Client: The target is a cupin domain-containing protein from an unclassified Arenimonas: MSRLRRLDYASTPHEPYEVAPEKMRAGSPKQILSNHFSNAAGNFHSGFWEAEPGIWQVNYTEFEYCEILQGVIVMTEDGGEAQTVRAGDRFTLEPGYRGTWEVREYARKVYVIYEP

The starting design is an 80-residue minibinder: MEVRRIELKKIPPDGELVKRSVVEGKIYSIFRAELDGKVAYVVKALDFADIDRKSKYYVVDIEELSEEEKEEVIREVLER

The predicted pose of the binder on its target:
């Protein structure tokens, strides 16, 4: 069996979901989780995430690499300045990152999650 | 069948993945493992809709789960 797994959006199942209103700061965004790969231990995941405009708080307890494919997200870490990310921007979030994400334009990103 | 929350940081080394599902913004993995000398099923759930991006763990006190019971376990965890 090949150990190469292409991260292809079109062939990855798309699972829409909604965030509970009590967890939102603004909007009622529909989101899509398109998980591509998870290792057997369940601590490494790759896939795609999408969201309609909205504002919510995030608290990261795991590592996550992100690459923005589409849209505009304004990220404001607690105690820090707002940062805008757009298609082509890439970044890593470390455990302990806490902040607010505002999706201003429908967004899609690649994620890779590692839970140590 | 009783599903209860437990505190873990990782799946036991002998855990065998028996089911994975993506439902309602969560990645579920069910493992068969030995806990305290007995066979148990450990459910790991990573919830993309949670403010705290952290996997949660549950245990099911039953020695064997049928395929229908695996689906029922996911539904029970989803309702929490």
């Amino acid at each position: 069996m090949s150990r190469l797994r292409r991260l292809d959006y079109a062939s990855t199942p798309h699972e829409p979901y909604e965030v509970a209103p009590e967890k939102m700061r603004a909007g009622s965004p529909k989101q899509i989780l398109s998980n591509h790969f998870s290792n057997a231990a369940g601590n490494f995941h790759s896939g795609f995430w999408e969201a309609e405009p909205g504002i919510w708080q995030v608290n990261y307890t795991e590592f996550e690499y992100c690459e923005i494919l589409q849209g505009v997200i304004v990220m404001t870490e607690d105690g820090g300045e707002a940062q805008t990310v757009r298609a082509g921007d890439r970044f890593t979030l470390e455990p302990g990152y806490r902040g607010t994400w505002e999706v201003r334009e429908y967004a899609r990103k690649v994620y890779v999650i590692y839970e140590p | 069948m009783e599903v209860r929350r437990i505190e873990l940081k990782k799946i036991p080394p002998d855990g065998e993945l028996v089911k994975r599902s993506v439902v309602e913004g969560k990645i579920y993995s069910i493992f068969r493992a030995e806990l305290d000398g007995k066979v148990a099923y450990v459910v790991k759930a990573l919830d993309f809709a949670d403010i705290d991006r952290k996997s949660k763990y549950y245990v099911v006190d039953i020695e064997e789960l049928s395929e229908e019971e695996k689906e029922e376990v996911i539904r029970e965890v989803l309702e929490r």

How does it sit?

Consultant: Its strands lie against target L33, N35, H45 and residues 38–42. A binder loop puts F48 on target L33, Y111 and I113, then pairs backbones with target N59 and T61. Binder K44 and D50 form salt bridges with target E115 and K23, respectively. All structures and binding outcomes here are computational estimates, and none has been measured.

Client: Substitutions are all on the binder. Estimate whether the candidate I27R+K44G+I51N+R53M improves, impairs or maintains binding.

Consultant: It likely impairs it severely. No reliable complex emerges, so the new contacts are unknown. I27's packing on target N35 and H45 is at stake, as are the salt bridges from K44 and R53 to target E115 and E64, but no single substitution can be blamed.

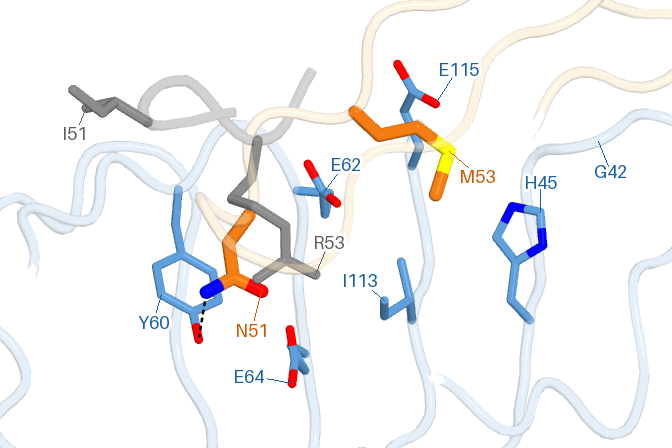
Close-up of R53M and I51N near target Y60, E62 and E64, with old side chains gray, new ones orange and target residues blue. These views use one predicted model apiece and draw its polar contacts as dashes; the text counts only contacts that most of the models share.

Client: Does L17F+F31A+F48Q+A49R weaken the interaction?

Consultant: Yes, the prediction is much weaker, again without a trustworthy pose. Removing F31's ring from target A40 and A41, and F48's from its hydrophobic patch, plausibly costs too much packing.

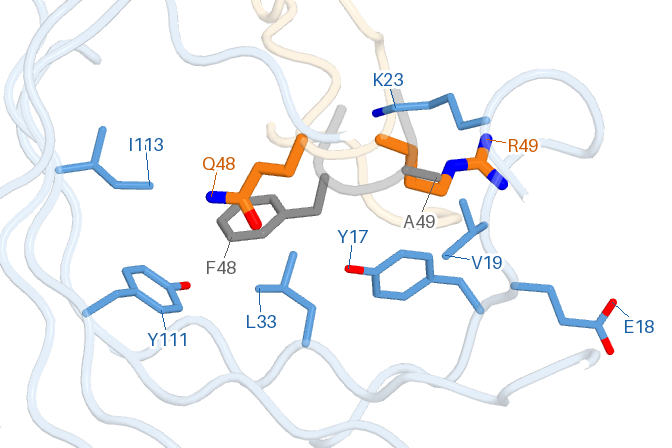
Close-up of F48Q and A49R near target Y17, L33, Y111 and I113.

Client: Would K9L+R20I+L46E+F48Y hurt how this binder sticks?

Consultant: Yes, it's predicted to hurt. I20 loses arginine's hydrogen bonds to the target backbone, and E46 leaves target I113 for H45, bringing negative charge near target E115. Y48 gains hydrogen bonds to target E64 and K109, apparently without compensating.

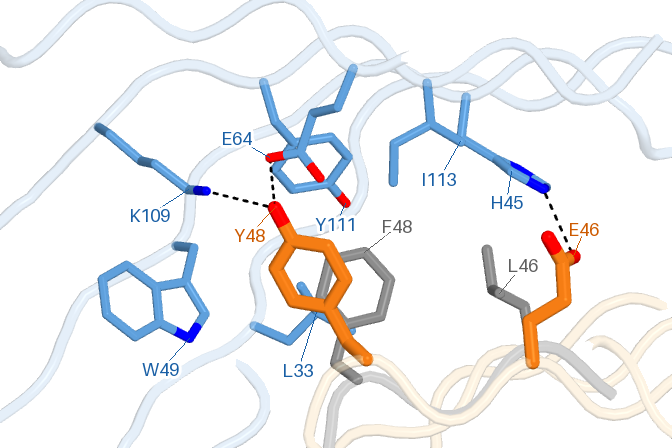
Close-up of F48Y and L46E near target H45, E64, K109 and I113.

Client: Categorise I11V+E24G+A49S+I51P: affinity-enhancing, affinity-reducing or affinity-neutral.

Consultant: Affinity-enhancing, by prediction, so it becomes the running best. S49 keeps target Y17, adds packing on V19 and hydrogen-bonds to K23. P51 gives up isoleucine's packing but retains the backbone bond to target N59. Proline may stiffen the loop, though the credit belongs to the group.

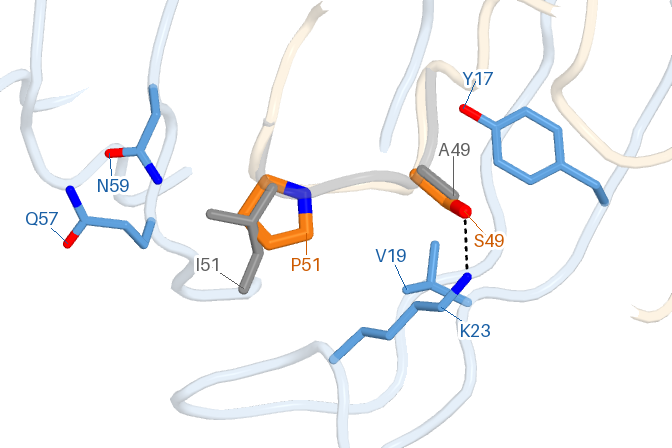
Close-up of I51P and A49S near target Y17, V19, K23 and N59.

Client: From there, what would you estimate for E2K+V3I+P51G+S55A?

Consultant: It likely impairs binding. Binder positions 2 and 3 make no lasting contact. G51 still bonds to target N59 but may loosen the loop, while A55 lacks the hydroxyl that bonded to target E115.

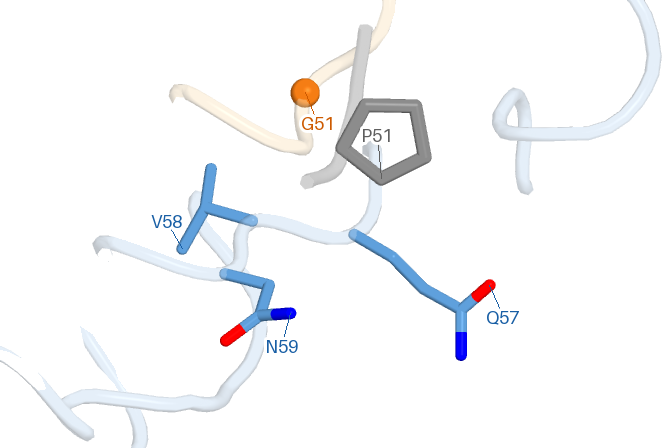
Close-up of P51G near target Q57, V58 and N59.

Client: Does I27Y+L46V+P51D+R53L weaken the interaction?

Consultant: Yes, sharply in the prediction, with no dependable pose to inspect. Leucine cannot replace R53's salt bridges to target E62 and E64, which is one possible cause.

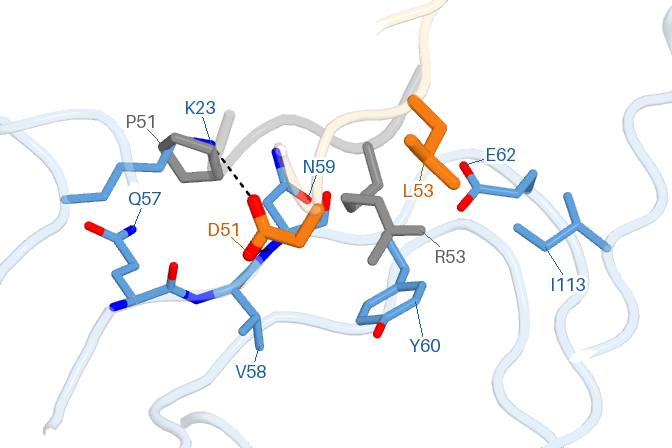
Close-up of R53L and P51D near target N59, Y60 and E62.

Client: Would G25M alone hurt?

Consultant: Yes, it's predicted to hurt badly. The loop glycine only grazes target Y17 and L33. Methionine packs against target Q31, I32 and L33, but binder V22 loses L33. Perhaps the loop needs glycine's small size or backbone freedom more than extra contact.

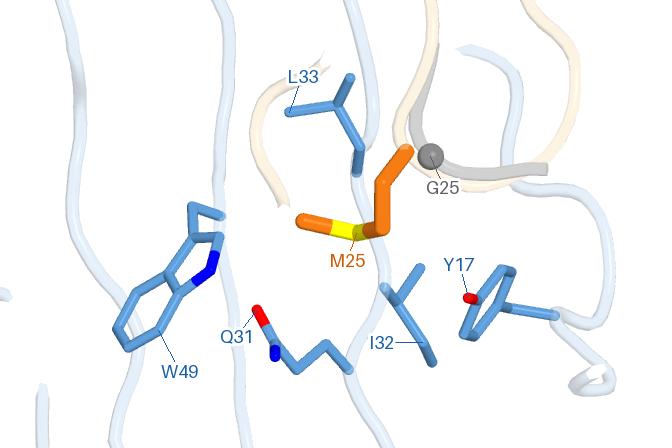
Close-up of G25M near target Q31, I32 and L33.

Client: How would you categorise R20I+G25M+F31W+L46I?

Consultant: Strongly affinity-reducing, as computed, and no convincing complex forms. G25M is damaging by itself, and isoleucine cannot make R20's side-chain hydrogen bonds to the target backbone around S38.

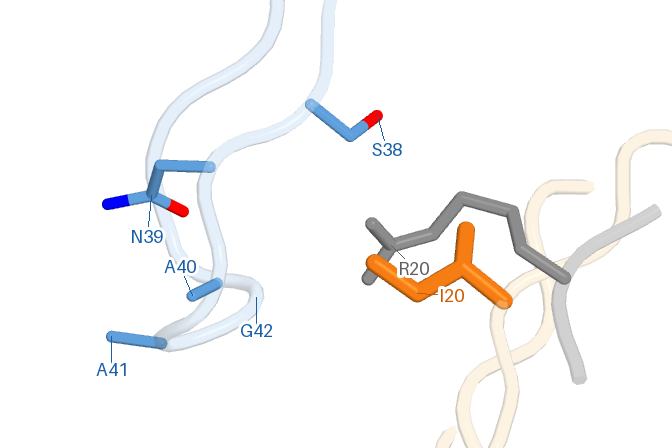
Close-up of R20I near target S38, N39 and A40.

Client: Estimate the effect of Y28L.

Consultant: It likely improves binding, and joins the running best. Neither side chain at this binder strand position steadily touches the target. Binder P51 gains packing on target K23, but the contacts don't really explain the improvement.

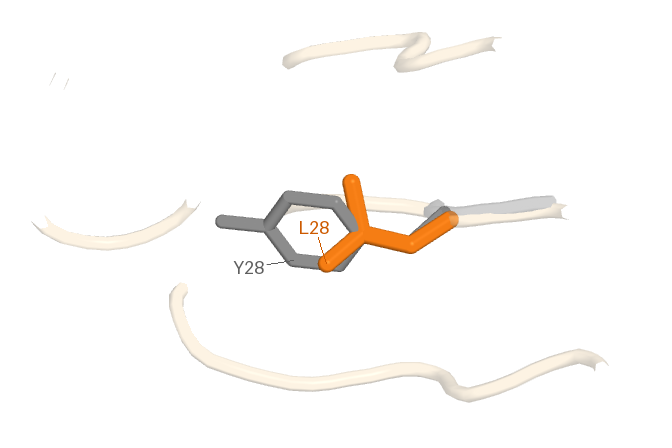
Close-up of Y28L, with no target residue near enough to be drawn.

Client: Does L17F+K44P+F48Y+R53M weaken the interaction?

Consultant: Yes, the modelled interaction is far weaker. P44 and M53 both disengage, forfeiting salt bridges to target E115, E62 and E64, and Y48 loses target Y111. Proline may also distort the binder's strand.

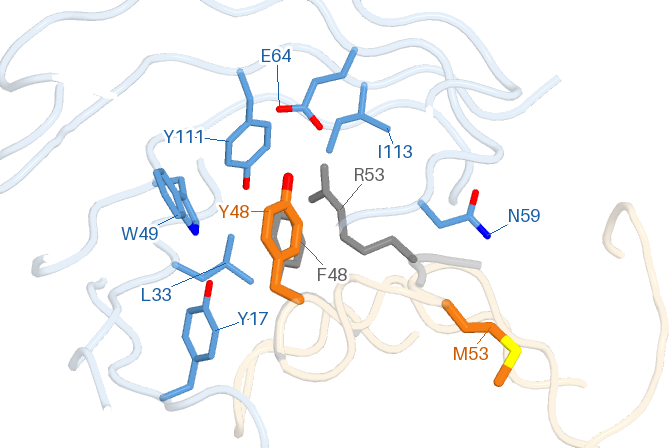
Close-up of F48Y and R53M near target L33, N59, E64 and Y111.

Client: Would G25L hurt?

Consultant: Yes, a large loss is predicted. Like methionine, leucine reaches target Q31, I32 and L33. Meanwhile binder F48 and S49 lose target Y17, and D50 loses its bridge to target K23. Bulk here seems to unsettle neighbouring contacts.

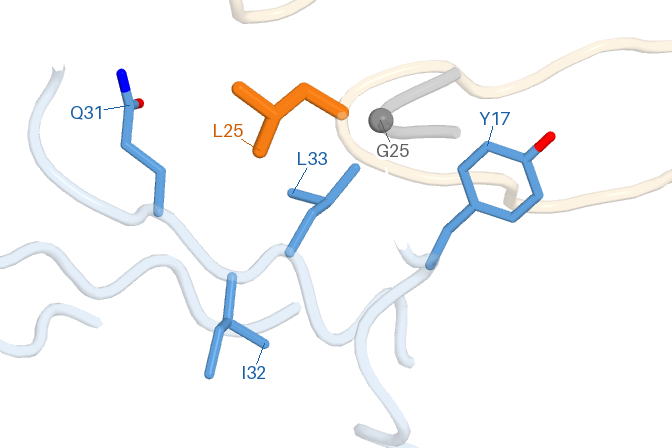
Close-up of G25L near target Y17, Q31, I32 and L33.

Client: Categorise M1L+R20K+D52L+E79K.

Consultant: Affinity-enhancing in the model, making it the running best. L52 trades aspartate's salt bridge with target K23 for packing on Q57 and V58, and bonds to N59 through its backbone. K20 holds the backbone of target S38 but releases N39 and A40. Binder positions 1 and 79 make no steady contact. The new packing may help, though it isn't tested alone.

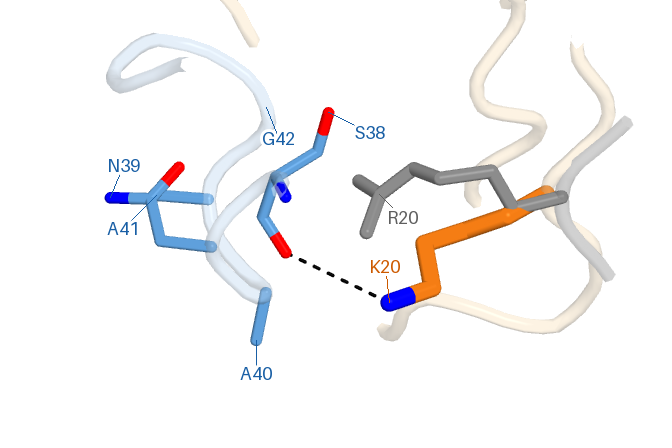
Close-up of R20K near target S38, N39 and A40.

Client: What is your estimate for V11I+L17D+F31R+S55A?

Consultant: It likely impairs binding. I11 and R31 pack on target A41, and D17 on A40, but A55 loses the hydrogen bond to target E115. That recurring loss is suggestive, although arginine may also suit this small nonpolar surface less than phenylalanine.

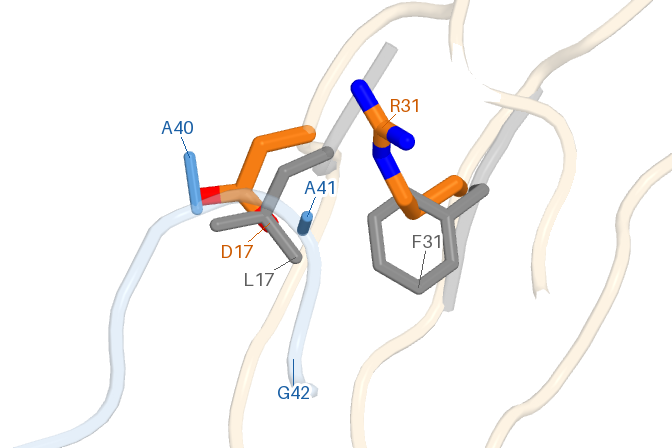
Close-up of F31R and L17D near target A40, A41 and G42.

Client: Does L17D alone weaken the interaction?

Consultant: No, predicted binding is essentially unaffected, and the running best keeps leucine. Either side chain rests on target A40, while binder K20 shifts its bonding from target S38 to N39 and A40. This points to the previous candidate's other substitutions as the trouble.

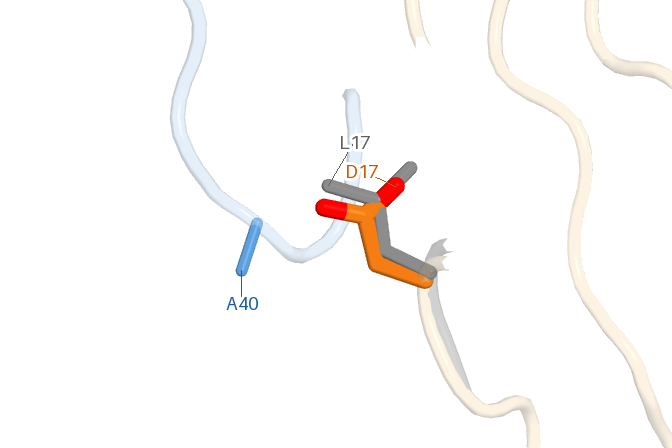
Close-up of L17D beside target A40.

Client: Would L46D hurt?

Consultant: Yes, it's predicted to hurt a great deal. Leucine packs on target I113 from a binder strand. Aspartate abandons that contact and sits near target E62 and E115, so lost packing and charge repulsion probably combine.

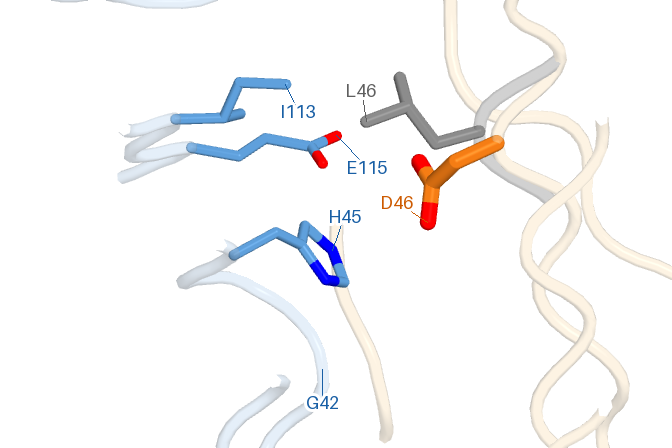
Close-up of L46D near target H45, I113 and E115.

Client: Categorise G25R+F31Y+L46Y+D50H.

Consultant: Strongly affinity-reducing, by prediction. The binder shifts position. Y31 and Y46 find new hydrogen bonds, but Y46 leaves target I113, H50 loses the bridge to target K23, and R25 again puts bulk in glycine's place.

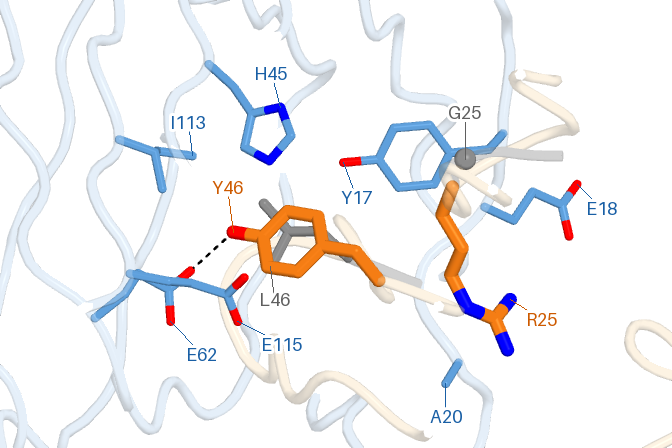
Close-up of L46Y and G25R near target Y17, H45, E62 and I113.

Client: Which design comes out best overall?

Consultant: The one carrying I11V+E24G+A49S+I51P, Y28L and M1L+R20K+D52L+E79K. It has a confidently modelled interface and is predicted to bind far better than the start.

Its sequence is: LEVRRIELKKVPPDGELVKKSVVGGKILSIFRAELDGKVAYVVKALDFSDPLRKSKYYVVDIEELSEEEKEEVIREVLKR

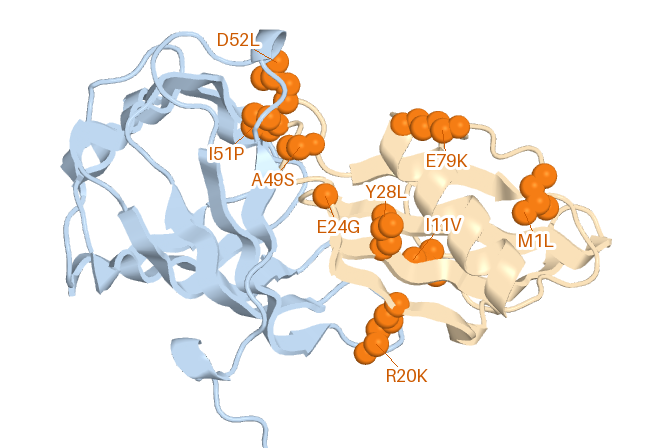
The whole final complex, with the target pale blue, the binder pale orange and side chains that differ from the start as orange spheres.

Client: So what does this target want from a binder?

Consultant: The predictions favor a hydrophobic centre, with binder F48 on target Y17, L33, W49, Y111 and I113, and L46 on I113. Binder V22, I27 and F31 extend the packing along the strands. In the loop, they favor a small polar S49, then P51 and L52, whose backbones bond to target N59 while their side chains pack around V58.

Around that centre, the favored design offers target E115 a positive K44 and the hydroxyl of S55, pairs D50 with target K23 and K54 with target E62, and uses K20 to reach the backbone of target S38. Most of these preferences rest on grouped substitutions, as does the case for keeping binder R53.

Single substitutions give firmer guidance: the predictions favor leucine over tyrosine at binder position 28 and tolerate aspartate at 17. They argue against bulk in place of G25 and an acidic side chain at 46.